The target was a DUF3291 domain-containing protein.

Target sequence: MAEINIAKMKAPLDSPLLKEFVDFLEPINKLADESPGFVWRLKDDDGSSAANIESPLEDDMMLINMSVWENLTSLKDFAYGTVHSYFVRDGRKWFERMKSPHMVLWWVDSDHIPTIEEALSKLRHIEEYGPTSDAFNFKKVFNSIGEEI

Starting binder sequence: MSIPEIALKSMREEIKKGNAVNFEAYAIAFEFQADYAIEQGKDPSELIAEFERIYAEFEREILNQ

Folding the sequences together gives this model.
């Protein structure tokens, strides 16, 4: 199962404003790596902007985080119990409020590592149609055969 | 090992390294995991008790040096 989230920084990643957020990335990424059901994460941009992502969402101030997990439970246990809670509590310190969807979940085949382009197409899908079996969120969840659960 | 147990182990390791920033990151992660466990209907009381002991050790070892 794949997850992407995007966030718009209030200042550059190397700025004093973002220092607290950046200081937490290494320990949180290590915790993800050690968590049950972890498969893969985007490492080169774990706190850096992927500034030249081929899309109209291309913005030096946009952070991209993407990961793959064995199943929904493993992803939810880490993301909802750690990363999501950081953003709910402290995200307004570092990130601007986004009107459009900024997080999406989707199923990937075994051994498939998603590209950023694939993930951005999933974000556009959930923005246009809301949660479906092709792209969804934690509020409306689908299993790997497309059934709502 | 569960995620909150991994966080506690990592907190102990950071005390030994003297890394207060990483310690606080793992402590915050533990607190979120404890809240998540409660939402799931679990009882993290023993893990929370251990967290408080580790945090008291951190305060003594780092703040008193």
């Amino acid at each position: 199962m794949a997850e992407i989230n995007i966030a718009k920084m209030k200042a550059p990643l190397d700025s004093p404003l973002l220092k607290e957020f950046v200081d937490f990335l290494e320990p949180i990424n290590k915790l993800a790596d050690e968590s049950p059901g972890f498969v893969w994460r985007l490492k080169d941009d774990d706190g850096s902007s992927a500034a030249n992502i081929e899309s109209p969402l291309e913005d030096d101030m946009m952070l991209i985080n993407m990961s793959v997990w064995e199943n929904l439970t493993s992803l939810k246990d880490f993301a909802y119990g750690t990363v999501h809670s950081y953003f709910v509590r402290d995200g307004r310190k570092w990130f601007e409020r986004m009107k459009s969807p900024h997080m999406v979940l989707w199923w990937v085949d075994s051994d498939h590592i998603p590209t950023i382009e694939e993930a951005l197409s999933k974000l556009r899908h959930i923005e246009e149609y809301g949660p479906t079996s092709d792209a969804f969120n934690f509020k409306k969840v689908f299993n790997s055969i497309g059934e709502e659960i | 090992m569960s995620i909150p147990e991994i966080a506690l182990k990592s907190m102990r390791e950071e005390i030994k390294k003297g890394n207060a920033v990483n310690f606080e990151a793992y402590a915050i992660a533990f607190e979120f995991q404890a809240d998540y466990a409660i939402e799931q209907g679990k009882d993290p009381s023993e893990l929370i008790a251990e967290f408080e002991r580790i945090y008291a050790e951190f305060e003594r070892e780092i703040l008193n040096q």

Every structure and binding outcome described here was predicted by computation, not measured.

## Round 1: Ile3Phe

Ile3Phe, in the binder's first helix, was predicted to leave it far less able to bind. Ile3 had nestled against target Leu31, Ser35, Asp77 and Phe78, whereas the variant could not be placed reliably. A rigid aromatic ring may be too bulky for that niche. The starting sequence remained the working design.

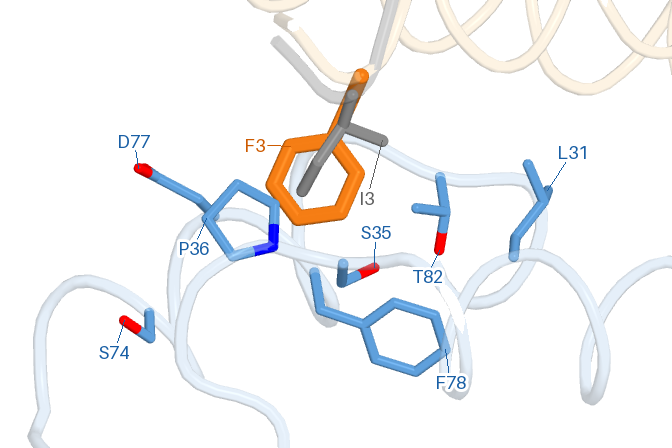
Ile3Phe near target Leu31, Ser35, Asp77 and Phe78, with the old side chain gray, the new one orange and target residues blue. The close-ups each come from a single predicted structure, whose polar contacts are dashed; only those that persist from model to model count as bonds in the text.

## Round 2: Val21Leu and Gln33Leu

With Val21Leu and Gln33Leu in its second helix, the binder's predicted grip loosened sharply. Val21 had rested on target Asp23, while Gln33 had hydrogen-bonded to target Thr82 and the backbone of Asp77 and Gly81. No dependable complex emerged. Leucine's side chain cannot form hydrogen bonds, a plausible cause, though this round did not separate the swaps.

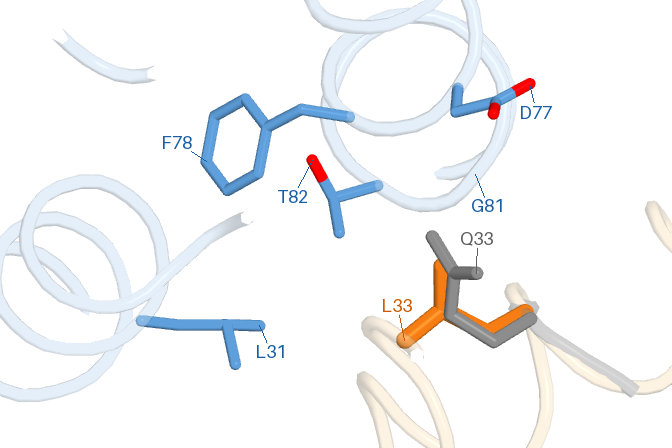
Gln33Leu beside target Asp77, Gly81 and Thr82.

## Round 3: Tyr36Thr

Tyr36Thr, in the second helix, strongly disfavored binding in the model. The tyrosine had lain against target Asp77, Tyr80 and Gly81 and hydrogen-bonded to Asp77. The variant's position was uncertain. Threonine keeps a hydroxyl but probably lacks the reach and broad face to cover this patch.

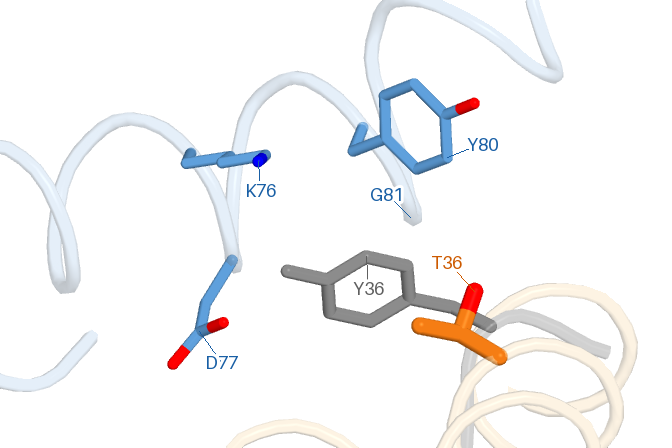
Tyr36Thr with target Lys76, Asp77, Tyr80 and Gly81.

## Round 4: Ile6Arg and Val21Asn

After Ile6Arg and Val21Asn, the binder was expected to bind much more loosely. Ile6, on the first helix, had touched target Leu31 and Glu34, and Val21 had met target Asp23. Arginine might in principle pair with Glu34, but no trustworthy arrangement was found. Losing nonpolar surface at either position could have been responsible.

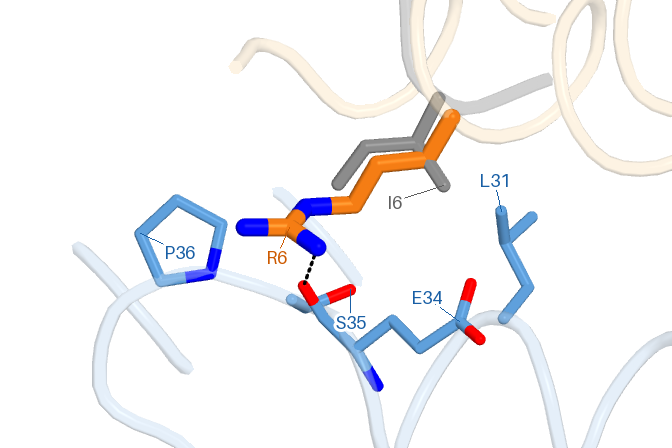
Ile6Arg near target Leu31, Glu34, Ser35 and Pro36.

## Round 5: Tyr26Leu and Gln33Leu

Tyr26Leu with Gln33Leu, both in the second helix, was predicted to leave the binder much less able to bind. The pair removed the ring that had leaned on target Pro27 and the amide that had bonded near target Thr82, and the model settled on no convincing complex. Gln33Leu was shared with round 2, which made it a suspect without clearing Tyr26Leu.

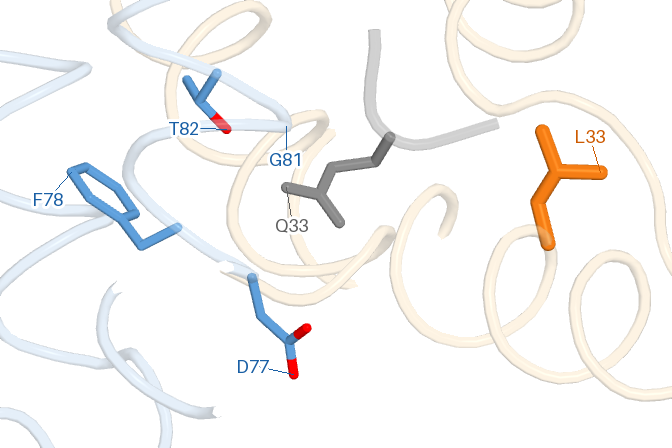
Gln33Leu, with the variant overlaid on the earlier design's pose, near target Asp77, Phe78, Gly81 and Thr82.

## Round 6: Phe32Leu

The modelled grip of the Phe32Leu variant tightened, and it became the working design. On the second helix, Phe32 had contacted target Ser85, Tyr86 and Arg89. Leucine kept Ser85 and Tyr86 and exchanged Arg89 for Thr82. A smaller, branched hydrophobic side chain may sit more comfortably against this target helix.

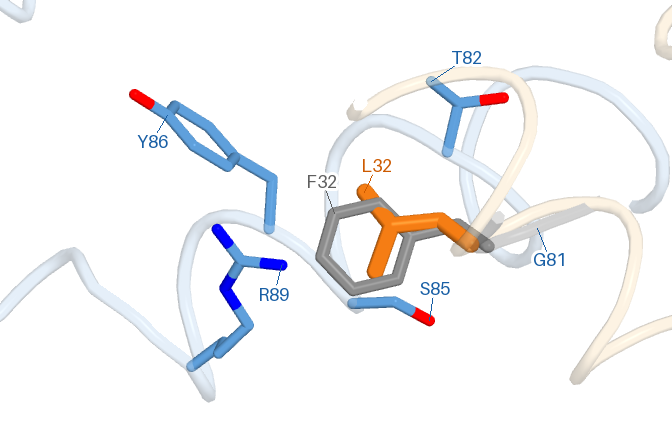
Phe32Leu among target Thr82, Ser85, Tyr86 and Arg89.

## Round 7: Met1Leu and Ala29Met

Met1Leu and Ala29Met together had a roughly neutral influence on predicted binding and were not kept. At the binder's tip, either residue only grazed target Pro36. In the second helix, Ala29 had scarcely reached the target, whereas methionine lay against its Phe24, Pro27, Ile28, Leu31 and Thr82. The contacts did not explain why this extra packing brought no gain.

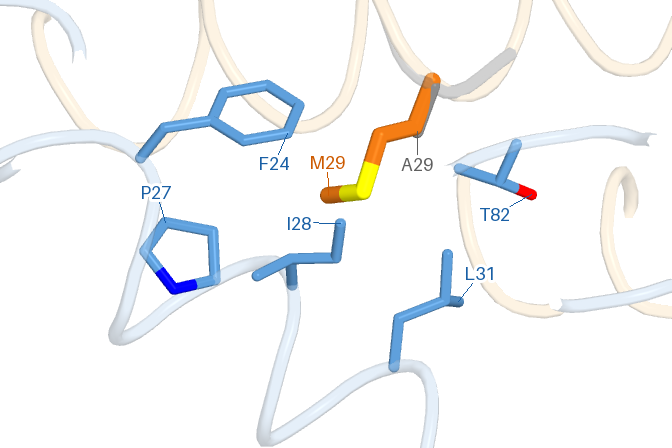
Ala29Met facing target Phe24, Pro27, Ile28, Leu31 and Thr82.

## Round 8: Asn22Arg and Gln33Glu

After Asn22Arg and Gln33Glu in the second helix, the binder was expected to hold far more loosely. Arg22 kept the contact with target Pro27 and gained a salt bridge to Glu26, but approached the like-charged Lys30. Glu33 still bonded to target Thr82 but lost the bond to the Asp77 backbone, plausibly because a carboxylate cannot donate to a carbonyl. Either drawback could have outweighed the new bridge.

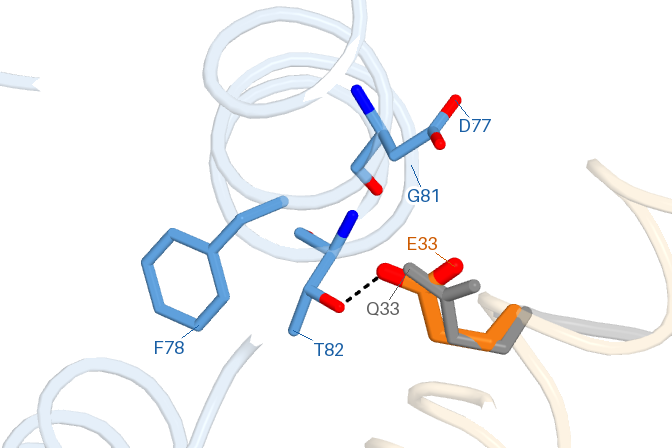
Gln33Glu beside target Asp77, Phe78, Gly81 and Thr82.

## Round 9: Ser10His

Ser10His, in the first helix, was predicted to leave the binder better able to bind, and it joined Leu32 in the working design. Serine had only brushed target Glu34. Histidine hydrogen-bonded to that residue and rested against target Lys30, suggesting that the larger polar side chain spanned a gap serine could not.

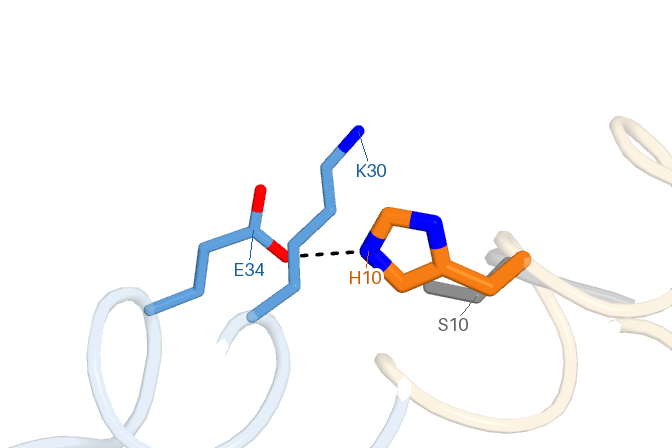
Ser10His with target Lys30 and Glu34.

## Round 10: Tyr36Lys

The computed grip of the Tyr36Lys variant loosened greatly. Tyrosine had covered target Lys76, Asp77, Tyr80 and Gly81 while bonding to Asp77, and the variant had no reliable placement. Although lysine could complement Asp77 in charge, its poor showing alongside threonine's suggested that this patch prefers a ring carrying a hydroxyl.

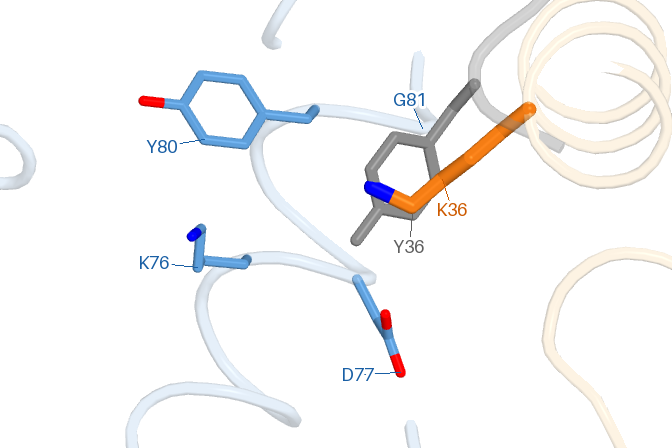
Tyr36Lys near target Lys76, Asp77, Tyr80 and Gly81.

## Round 11: Gln33Leu

Gln33Leu on its own strongly disfavored predicted binding. Leucine lay against target Gly81 and Thr82, with a bond between its backbone and that of Gly81, but glutamine's side-chain hydrogen bonds were gone. Binder Ile3 also lost contact with target Leu31, and binder Leu32 with target Thr82. A new contact from binder Tyr26 to Leu31 evidently did not compensate. This swap may therefore have been enough to cause the losses in rounds 2 and 5.

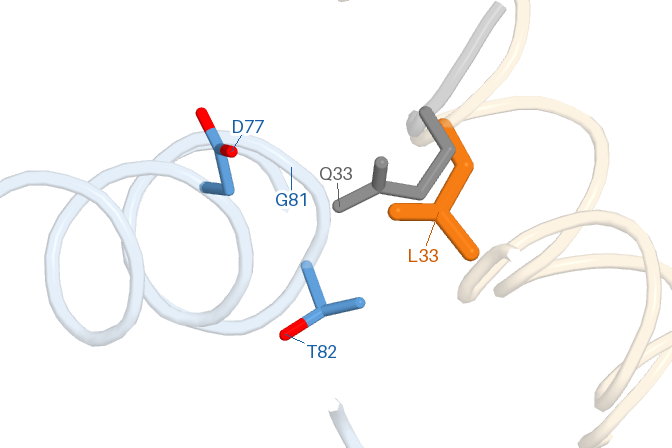
Gln33Leu against target Asp77, Gly81 and Thr82.

## Round 12: Ile3Phe

After Ile3Phe, now alongside His10 and Leu32, the binder was again expected to bind much more loosely. Isoleucine's fit against target Leu31, Ser35, Asp77 and Phe78 gave way to an uncertain complex. Gains elsewhere had apparently not made the ring any easier to accommodate.

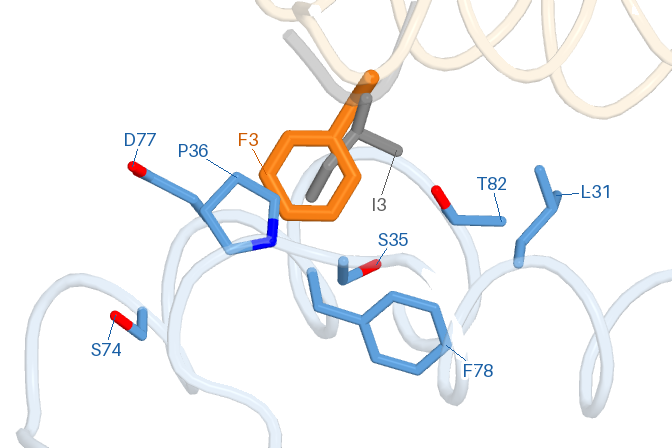
Ile3Phe among target Leu31, Ser35, Asp77 and Phe78.

## Round 13: Ile28Ala and Glu39Asp

Ile28Ala with Glu39Asp, both in the second helix, was predicted to leave the binder less able to bind. Binder Ile28 had pressed against target Phe24 and Tyr86, while alanine merely skimmed Phe24. Asp39 lost glutamate's faint touch on target Tyr80, and binder Lys9 gained a salt bridge to target Glu34. Lost hydrophobic packing seemed the likelier cause, though neither swap was tried alone.

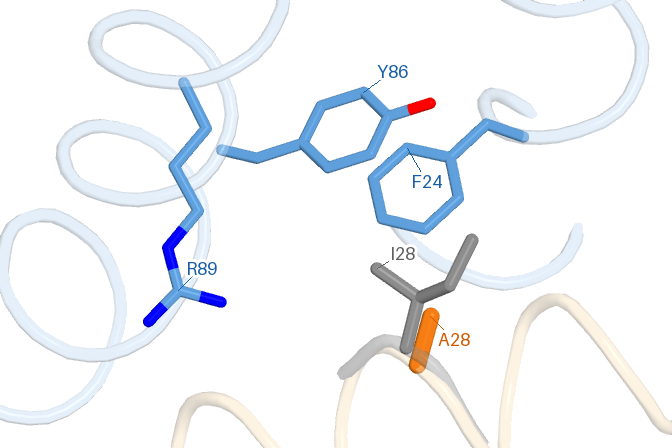
Binder Ile28Ala near target Phe24, Tyr86 and Arg89.

## Round 14: Ala29Met and Glu31Gln

With Ala29Met and Glu31Gln in the second helix, the predicted grip tightened, and both entered the working design. Where alanine had hardly touched target Leu31 and Thr82, methionine engaged both, along with target Phe24, Pro27 and Ile28. Gln31 gave up a marginal contact with target Arg89. Elsewhere, binder Lys9 formed a salt bridge with target Glu34, and binder Leu32 left target Thr82.

Filling a largely hydrophobic hollow is an appealing explanation, but the same methionine contacts had brought no gain in round 7, with a different partner swap and background. The credit therefore belonged to the pair.

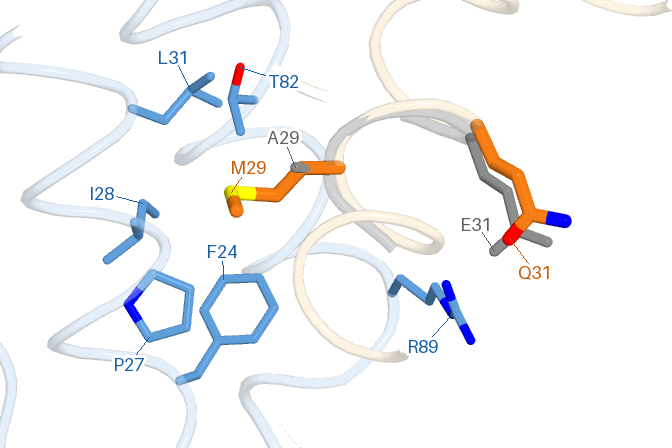
Ala29Met and Glu31Gln with target Phe24, Pro27, Ile28, Leu31, Thr82 and Arg89.

## Round 15: Met29Tyr

Met29Tyr strongly disfavored binding in the model. Tyrosine retained contact with target Pro27, Ile28, Leu31 and Thr82, but replaced the packing against Phe24 with a hydrogen bond to its backbone. A stiff ring with a polar tip probably suited this hollow less well than flexible, nonpolar methionine.

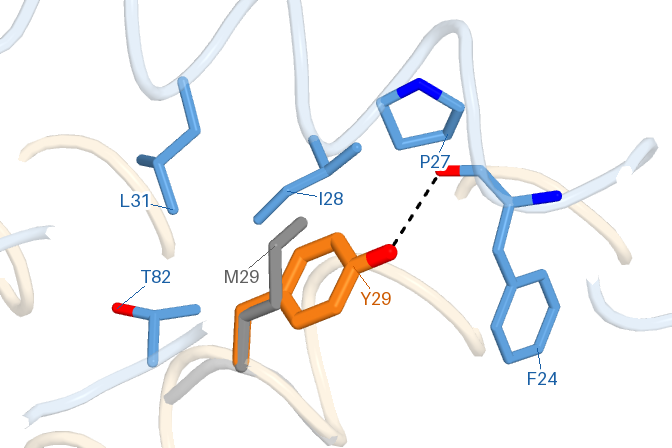
Met29Tyr facing target Phe24, Pro27, Ile28, Leu31 and Thr82.

## Round 16: Gln40Lys

After Gln40Lys, late in the second helix, the binder was expected to bind about as before, so glutamine stayed. Lysine turned a glancing contact with target Asp77 into a salt bridge. At an interface's edge, such a pair may barely repay the cost of displacing water and restraining a long side chain.

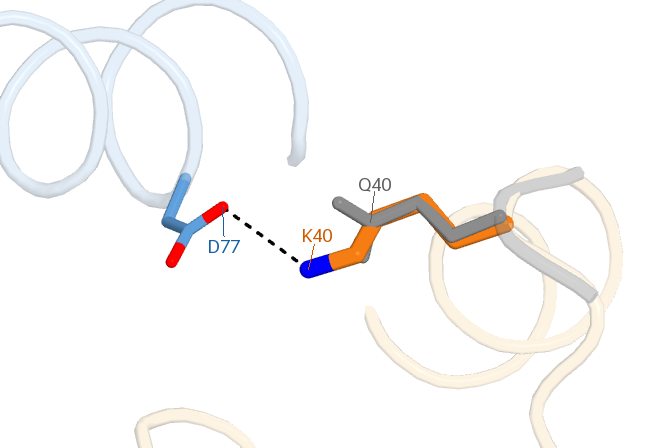
Gln40Lys beside target Asp77.

## Round 17: Lys9Arg

Lys9Arg, in the first helix, was predicted to leave the binder about as able to bind, and lysine was retained. Both residues formed a salt bridge with target Glu34, suggesting that the shape of the positive group mattered little.

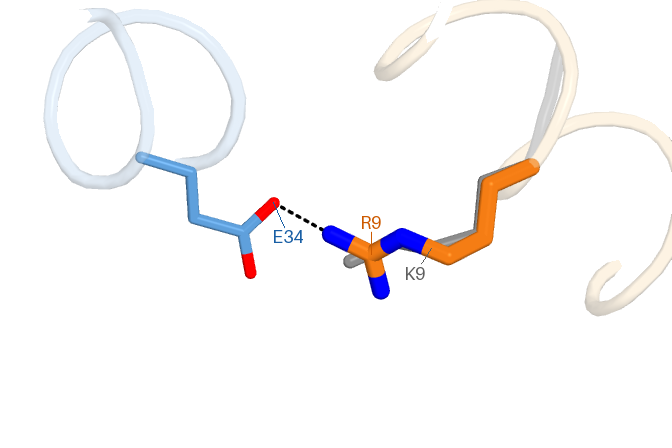
Lys9Arg beside target Glu34.

## Round 18: Met29Gly

The modelled grip of the Met29Gly variant loosened severely. Methionine's broad packing shrank to faint contact with target Leu31 and Thr82. Binder Tyr26 picked up target Lys30 and Leu31, while binder Ile3 lost Leu31. Glycine probably left the hollow empty, and its flexibility may also have weakened the binder's helix.

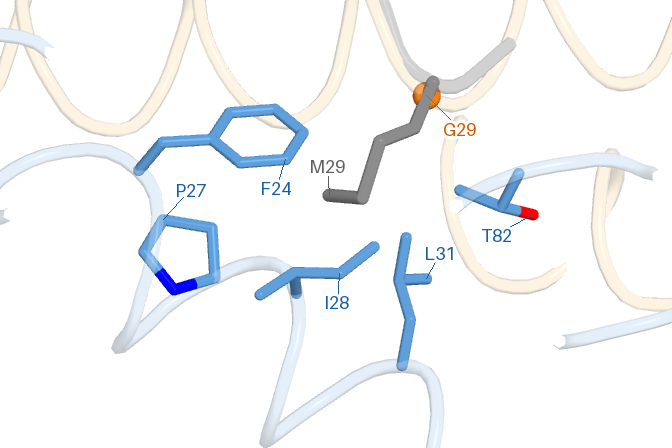
Met29Gly near target Phe24, Pro27, Ile28, Leu31 and Thr82.

## The final design and the target's preferences

The best design was that of round 14, carrying Ser10His, Ala29Met, Glu31Gln and Phe32Leu. It was predicted to bind far better than the start, with a confidently modelled interface.

Final binder sequence: MSIPEIALKHMREEIKKGNAVNFEAYAIMFQLQADYAIEQGKDPSELIAEFERIYAEFEREILNQ

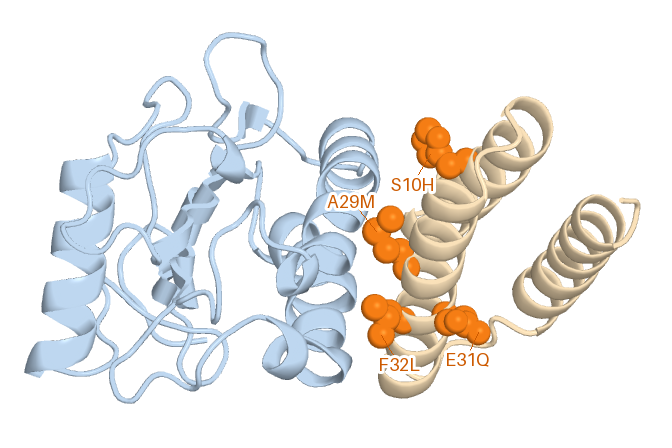
The whole final complex, with the target pale blue, the binder pale orange and side chains that differ from the start as orange spheres.

The predictions favored a hydrophobic center with well-matched side chains on the binder's second helix. That meant flexible methionine at 29 against target Phe24, Pro27, Ile28, Leu31 and Thr82, adopted together with binder Gln31. It also meant leucine at 32 against target Ser85 and Tyr86, and probably isoleucine at 28 against target Phe24 and Tyr86. Further along, they favored glutamine at 33 for hydrogen bonds to target Thr82 and the nearby backbone, and tyrosine at 36 across target Asp77, Tyr80 and Gly81.

On the first helix, they favored isoleucine at 3 beside target Leu31 and Phe78, and histidine at 10 reaching target Lys30 and Glu34, with either lysine or arginine at 9. Binder Ile6, Val21, Asn22 and Tyr26 also lined the interface, but were changed only in paired swaps, so their individual needs remained unresolved.

The predictions argued against phenylalanine at binder position 3, tyrosine or glycine at 29, and giving up the amide at 33 or the ring at 36. An added salt bridge did not by itself improve predicted binding.